The binder covered a surface of the SH2 domain of mouse phosphatidylinositol 3,4,5-trisphosphate 5-phosphatase 1 where strands bearing aromatic side chains and a cysteine lie between a charged helix and polar loops. It was a helical minibinder of 94 residues. None of these designs was made or assayed, so every structure and binding outcome is a prediction.

Target sequence: WNHGNITRSKAEELLSRAGKDGSFLVRASESIPRAYALCVLFRNCVYTYRILPNEDDKFTVQASEGVPMRFFTKLDQLIDFYKKENMGLVTHLQYPV

Starting binder: QTEAERQERLRKEAFRLRRRIDRYTRMTAEIKIRRLRRAGASEAAVQAVKDELEDKENAVNLVLNKAHPRGNWTDAVVTLKKTLVEAKADFAAQ

This is the structural model for those sequences.
């Protein structure tokens, strides 16, 4: 699921080809060091969430309204957390692309 | 047929608007960076333009993320239409 330095257009192409709700990937930010984008397919549209590092080099997803902020040391821990239902994404992460 | 069908149509329109907005904001950033580099500007000045681009893309993503699951796609489309007008005007001013 970690695709490194791919473009937004390539990420949307890969997710569209997968075609299943809950298909997801992570791509690197081109601009912010150690920042990423979590891209999730739901009902044929790609929802994108910014993953930002804090001063302690822990990752969080850009805040969703009403969802407690969570901090993760590694991206794979972040991904495992959001595989659970009702964690604040459009859908839980189901199918790595 | 219904409110649900209208909201689904508006959701798809919102994502079409996002793609158009992103195209204009990226073209504007590219021109600004090219101009800065021709002028011998610092990499910090170039980075500020890149940070602005990322912030604009994220702001659009937040509009889409906030509209779901509330189902208030009418407000999202109104906001993104205004954002598109602004993105086009900014690009034309380059």
């Amino acid at each position: 699921w970690n695709h490194g330095n791919i473009t937004r257009s390539k990420a949307e192409e890969l997710l569209s080809r997968a075609g299943k709700d809950g298909s997801f990937l992570v791509r690197a930010s081109e601009s912010i060091p150690r920042a990423y984008a979590l891209c999730v397919l739901f009902r044929n549209c790609v929802y994108t969430y910014r993953i930002l590092p804090n001063e302690d080099d822990k990752f969080t997803v850009q805040a969703s309204e009403g969802v407690p902020m969570r901090f993760f040391t590694k991206l794979d821990q972040l991904i495992d957390f959001y595989k659970k239902e009702n964690m604040g994404l459009v859908t839980h992460l189901q199918y790595p692309v | 047929q219904t409110e649900a069908e209208r909201q689904e149509r508006l959701r798809k329109e919102a994502f079409r608007l996002r793609r158009r907005i992103d195209r204009y904001t990226r073209m504007t950033a590219e021109i600004k960076i090219r101009r800065l580099r021709r002028a011998g500007a610092s990499e910090a000045a170039v980075q500020a333009v890149k940070d602005e681009l990322e912030d604009k893309e994220n702001a659009v993503n937040l509009v889409l993320n906030k509209a779901h699951p509330r189902g208030n796609w009418t407000d999202a489309v109104v906001t993104l239409k205004k954002t598109l007008v602004e993105a086009k005007a900014d690009f034309a001013a380059q």

Binder helix 1 ran from target Arg43, past Cys45 and Tyr47, to Glu12 and Arg8. Helix 2 stretched from the target's Ser29 to Ser31 loop, across Arg50 and Thr48, to Glu65. Each step was compared with the parent, the best design up to that point.

## Step 1: position 26

Arg26Lys, in helix 1, ranked far lower than the starting design. The arginine had sat near the like charge of target Arg8, and with lysine the binder could not be placed reliably. The contacts did not explain so large a penalty for a mutation that kept the charge.

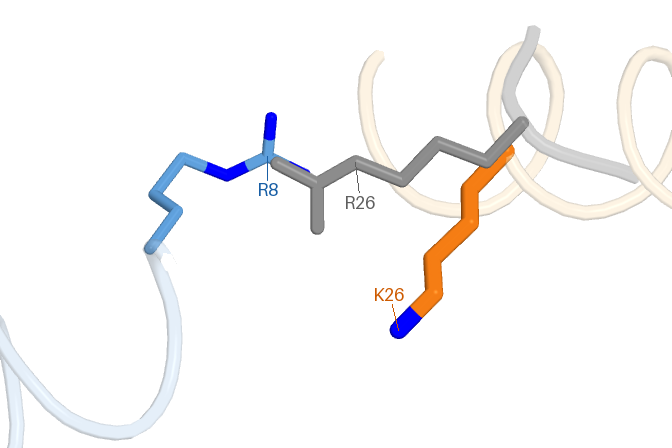
Arg26Lys beside target Arg8, with the old side chain in gray, the new one in orange and the target in blue. In every panel, a dashed line is a polar contact in that particular model; the description keeps to bonds found in a majority of the models.

## Step 2: positions 15, 54 and 70

Phe15Asp, Glu54Arg and Arg70Pro together were predicted to bind far worse, and gave no dependable pose. In the parent, Phe15 covered target Cys45 and Tyr47, Glu54 hydrogen-bonded to target Ser29, and Arg70 paired with target Glu65. A charge on a nonpolar patch, a charge reversal or a proline in a helix could each have been responsible.

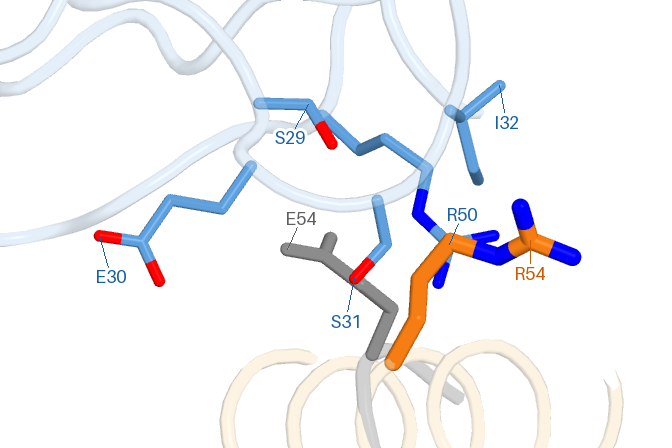
Glu54Arg laid onto the parent's pose, with target Ser29 to Ile32 and Arg50.

## Step 3: position 55

Asp55Ser, in helix 2, ranked higher and became the parent. A salt bridge to target Arg50 gave way to a glancing contact. Elsewhere, binder Arg18 gained a hydrogen bond to the target's Val46 backbone, Glu54 met target Ile32, and His68 hydrogen-bonded to target Tyr47. The short aspartate may have made its salt bridge at the expense of the surrounding fit.

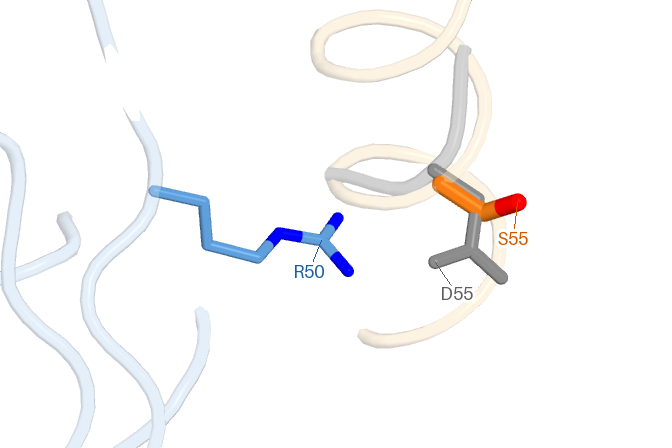
Asp55Ser next to target Arg50.

## Step 4: position 15

With Phe15Asn, in helix 1, the design was predicted to bind worse. Asparagine still touched target Cys45 but no longer reached Tyr47, and binder Arg11 and Arg18 lost hydrogen bonds to the target backbone. A small polar amide was probably a poor substitute for a ring over this sulfur and aromatic surface.

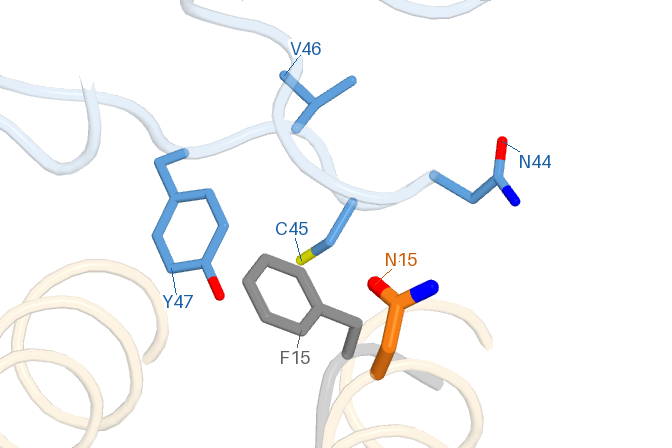
Phe15Asn with target Asn44 to Tyr47.

## Step 5: positions 12, 15 and 61

The combination of Lys12Gln, Phe15Trp and Asn61Gln ranked far lower. Binder position 12 let go of target Cys45, while Trp15 added target Val46 and Gln61 added target Tyr47 to the existing contacts. Binder Arg11, however, lost contacts with target Phe42, Arg43 and Cys45. The larger ring may have displaced it, though no mutation was isolated.

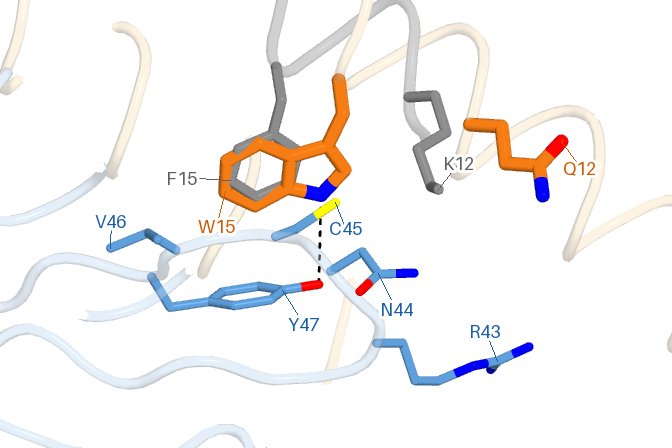
Phe15Trp and Lys12Gln along target Arg43 to Tyr47.

## Step 6: positions 11, 19 and 26

Arg11Tyr, Arg19His and Arg26Trp, all in helix 1, were predicted to bind far worse, leaving the binder's placement uncertain. Arg11 had hydrogen-bonded to target Tyr47 and the backbone of target Phe42 and Arg43, a network that tyrosine could hardly reproduce. Arg19 had only grazed target Glu12, but position 26 had already proved sensitive, so the cause remained open.

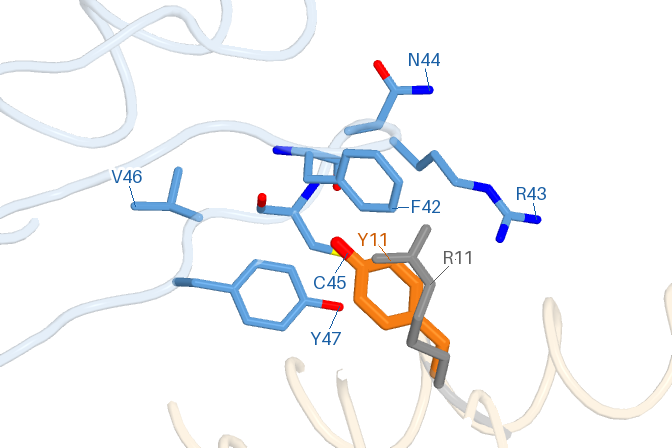
Arg11Tyr overlaid on the parent's pose, with target Phe42 to Tyr47.

## Step 7: position 55

Ser55Glu ranked about level with the parent and was not kept. Glutamate restored the salt bridge to target Arg50, while the contact of binder Glu54 with target Ile32 and the hydrogen bond from binder His68 to target Tyr47 disappeared. Gains and losses appeared to cancel.

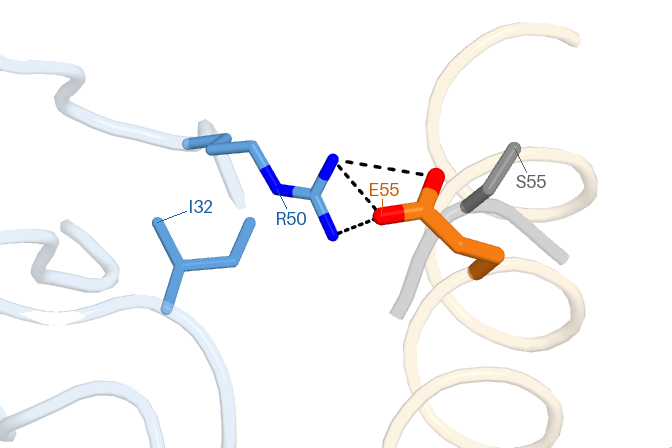
Ser55Glu with target Ile32 and Arg50.

## Step 8: positions 22, 54 and 68

The variant carrying Asp22Trp, Glu54Tyr and His68Met ranked far lower and had no reliable pose. Asp22 had paired with target Arg8, Glu54 had hydrogen-bonded to target Ser29, and His68 had nestled among target Phe42, Tyr47 and Val90. Replacing acids with bulky rings near the target's arginines was a plausible cause, but could not be separated from the loss of histidine.

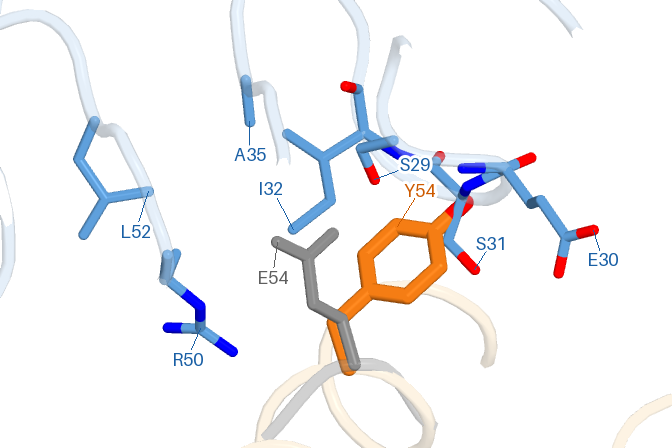
Glu54Tyr laid onto the parent's pose, with target residues including Ser29, Ser31, Ile32 and Arg50.

## Step 9: positions 12, 15 and 26

Lys12Gln, Phe15Leu and Arg26Val were predicted to bind far worse. Neither Gln12 nor Val26 held a lasting contact, and Leu15 reached target Cys45 but not Tyr47. Binder Arg11 also lost hydrogen bonds to target Phe42 and Tyr47. Leucine thus missed the same ring as asparagine had, although its share of the penalty was unknown.

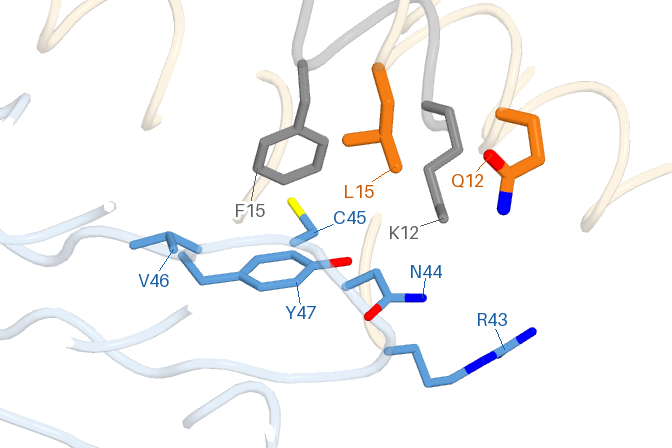
Phe15Leu and Lys12Gln along target Arg43 to Tyr47.

## Step 10: positions 19, 58 and 65

With Arg19Tyr, Asn58Arg and Asn65Met, the design ranked far lower. Arg58 gave up a hydrogen bond to target Gln62 and brought positive charge beside target Arg50. Met65 lay against target Tyr47 and Tyr49 but lacked asparagine's hydrogen bond to the target's Thr48 backbone, and Tyr19 found no stable partner. Repulsion and lost polar contacts may both have contributed.

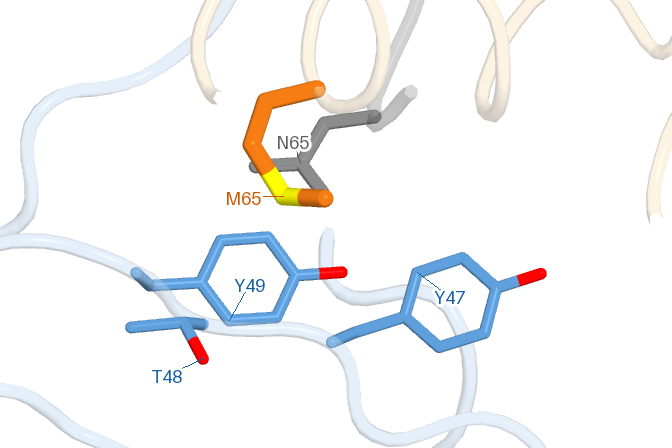
Asn65Met with target Tyr47, Thr48 and Tyr49.

## Step 11: positions 12, 55 and 57

Lys12Leu, Ser55Glu and Glu57Gln were predicted to bind better, and all were carried forward. Leu12 only brushed target Cys45, Glu55 paired with target Arg50, and Gln57 replaced a salt bridge to target Arg8 with a hydrogen bond. Binder Glu54 gained hydrogen bonds to the backbone of target Glu30 and Ser31. Since Ser55Glu alone had been neutral, the gain probably involved at least one of the other mutations.

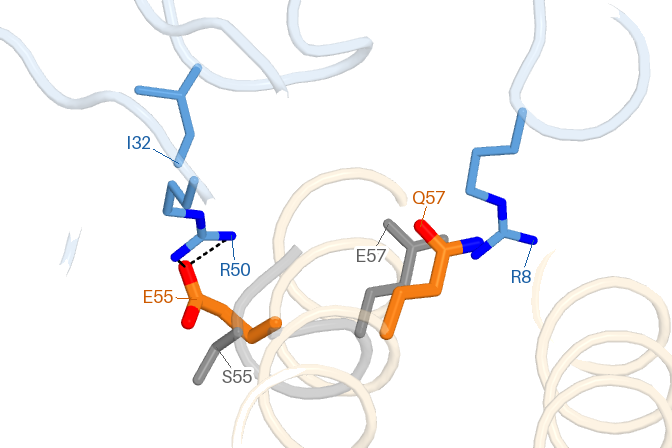
Glu57Gln and Ser55Glu with target Arg8, Ile32 and Arg50.

## Step 12: position 26

Arg26Glu left the ranking essentially unchanged, and the parent stayed. In this parent the arginine had no persistent target contact, whereas glutamate formed a salt bridge with target Arg8. An ion pair at the rim may barely repay the cost of shedding water.

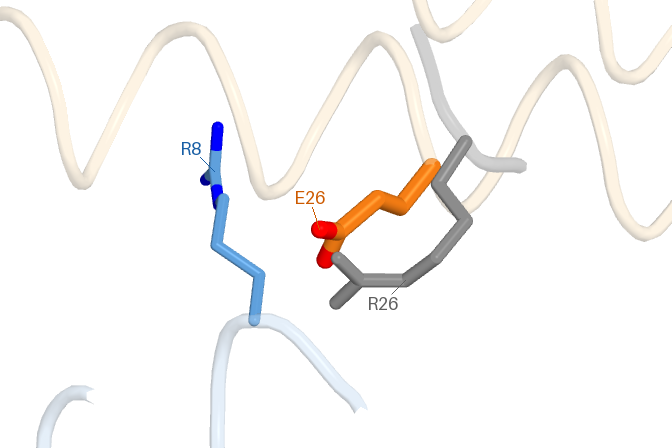
Arg26Glu beside target Arg8.

## Step 13: position 18

Arg18Lys, in helix 1, was predicted to bind far worse. Arginine had formed a salt bridge with target Glu12, and the lysine variant could not be positioned with confidence. Charge alone seemed insufficient, perhaps because the site needed arginine's reach and its broad hydrogen-bonding head.

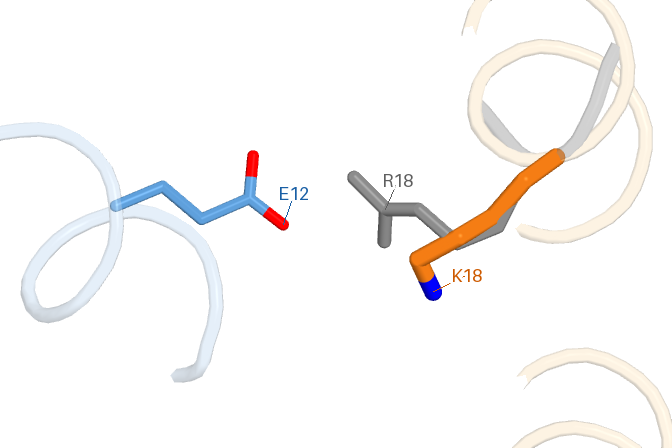
Arg18Lys overlaid on the parent's pose, with target Glu12.

## Step 14: position 69

Pro69Ala, late in helix 2, ranked higher and became the parent. Proline had made no lasting contact, but alanine rested against target Glu65, as binder Arg70 now did too. Removing proline may have let the helix settle against this loop. The gain came despite lost contacts from binder Arg11 and His68 to target Phe42, and a lost hydrogen bond from Gln57 to target Arg8.

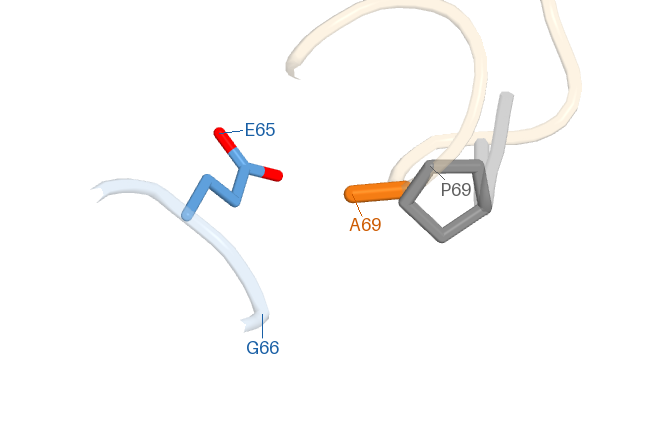
Pro69Ala with target Glu65 and Gly66.

## Step 15: position 22

The helix 1 mutation Asp22Phe ranked far lower, with no trustworthy pose. It removed a salt bridge to target Arg8 and put a large nonpolar ring in its place. Either the missing charge or the added bulk could have accounted for the result.

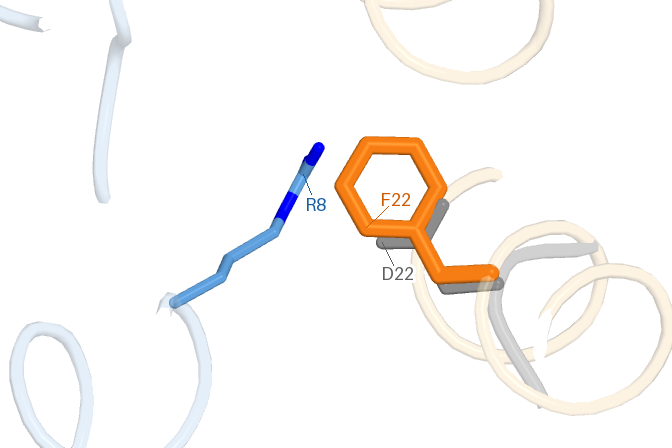
Asp22Phe laid onto the parent's pose, with target Arg8.

## Step 16: positions 62, 65 and 69

Leu62Phe, Asn65Tyr and Ala69Val were predicted to bind far worse, and no clear binding mode emerged. Leu62 had touched target Gln62, Asn65 had hydrogen-bonded to the target's Thr48 backbone, and Ala69 had met target Glu65. Every replacement was larger, which suggested crowding along this face of helix 2.

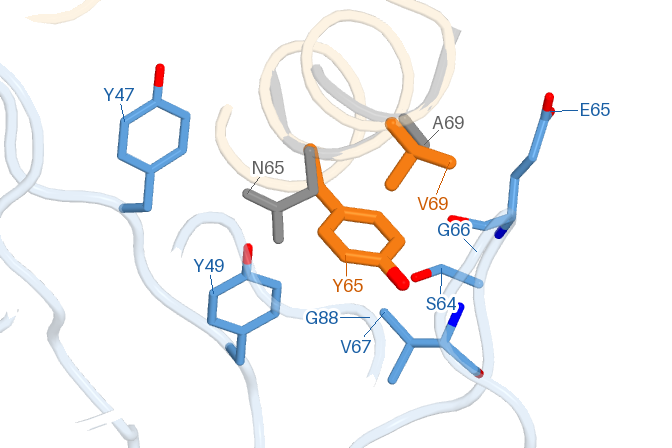
Asn65Tyr and Ala69Val on the parent's pose, with target residues including Tyr47, Tyr49 and Glu65.

## Step 17: positions 8, 11 and 68

Together, Glu8Tyr, Arg11Val and His68Phe ranked far lower and left the pose unresolved. Glu8 had paired with target Arg43, Arg11 had hydrogen-bonded to that residue's backbone and to target Tyr47, and His68 had touched target Val90. Stripping the polar contacts from the start of helix 1 was a likely contributor.

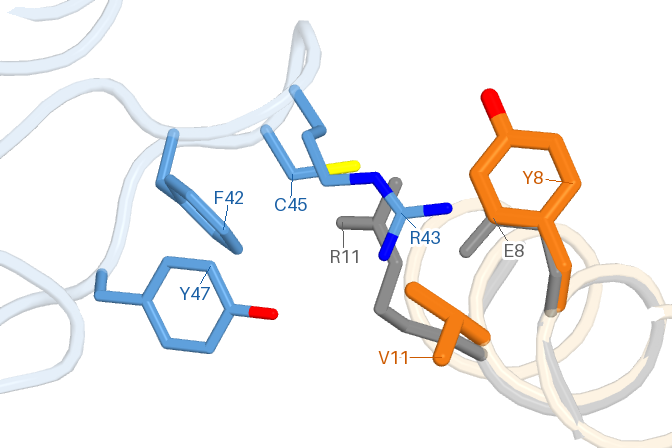
Glu8Tyr and Arg11Val on the parent's pose, with target Phe42, Arg43, Cys45 and Tyr47.

## Step 18: position 47

Gln47Lys, in helix 2 of the binder, was predicted to bind about as well as the parent and was not adopted. Its hydrogen bond moved from the backbone of target Glu30 to that of Ser31. This loop apparently accepted either flexible donor.

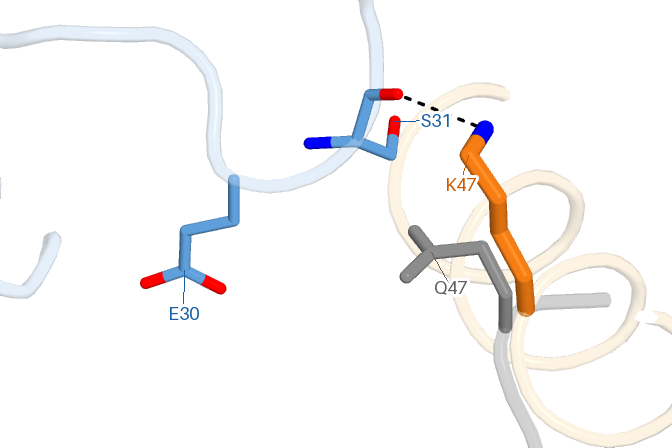
Gln47Lys with target Glu30 and Ser31.

## Step 19: position 18

Arg18Tyr ranked far lower. The salt bridge to target Glu12 vanished and the binder shifted, with Tyr18 now lying on target Cys45 and Tyr47. Binder Phe15 reached target Val90, while Glu8 and Arg11 lost their polar bonds to target Arg43. Taken with the lysine variant, this suggested that Arg18 helped hold helix 1 in register.

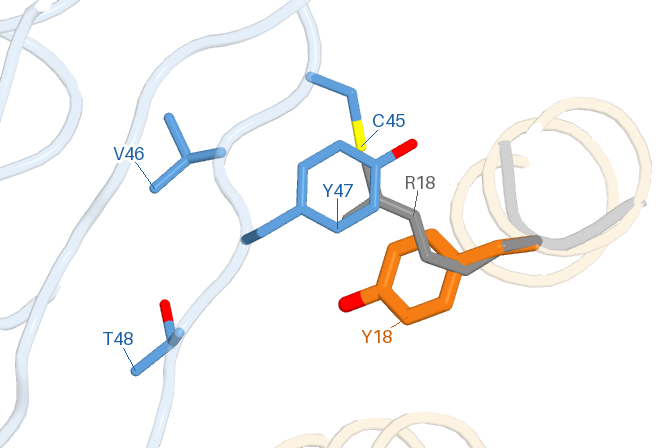
Arg18Tyr with the parent laid onto the new pose, beside target Cys45 to Thr48.

## The resulting design

The best design was that of step 14, which was predicted to bind far better than the start. It differed from the start by Lys12Leu, Asp55Glu, Glu57Gln and Pro69Ala, and its interface was modelled with confidence.

Final binder: QTEAERQERLRLEAFRLRRRIDRYTRMTAEIKIRRLRRAGASEAAVQAVKDELEEKQNAVNLVLNKAHARGNWTDAVVTLKKTLVEAKADFAAQ

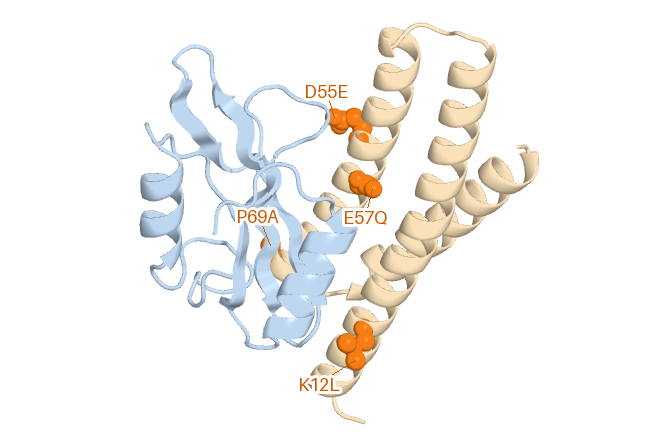
The whole final complex, with the target in pale blue, the binder in pale orange and the side chains that differ from the start as orange spheres.

## What the predictions favored

On binder helix 1, the predictions favored an aromatic ring flanked by matched charges. Single mutations supported Phe15 over target Cys45 and Tyr47, Arg18 opposite target Glu12, and Asp22 opposite target Arg8. Binder Glu8 and Arg11 held the region around target Arg43, although they were changed only alongside other residues.

On helix 2, the favored face was mostly polar: Glu54 at the target's Ser29 to Ser31 loop and Arg50, Asn58 at target Gln62, and Asn65 at the target's Thr48 backbone. That evidence also came from combined mutations. Individually, alanine was preferred to proline at binder position 69, and serine to aspartate at 55, where glutamate matched serine. Binder position 47 took glutamine or lysine.

The predictions argued against lysine for binder Arg18 or Arg26, a small polar residue at 15, and aromatic rings in place of the charges at 18 and 22. Combinations that put bulky side chains along helix 2 or positive charge near target Arg50 also ranked far lower. An added salt bridge alone, from binder position 26 or 55, brought no predicted gain.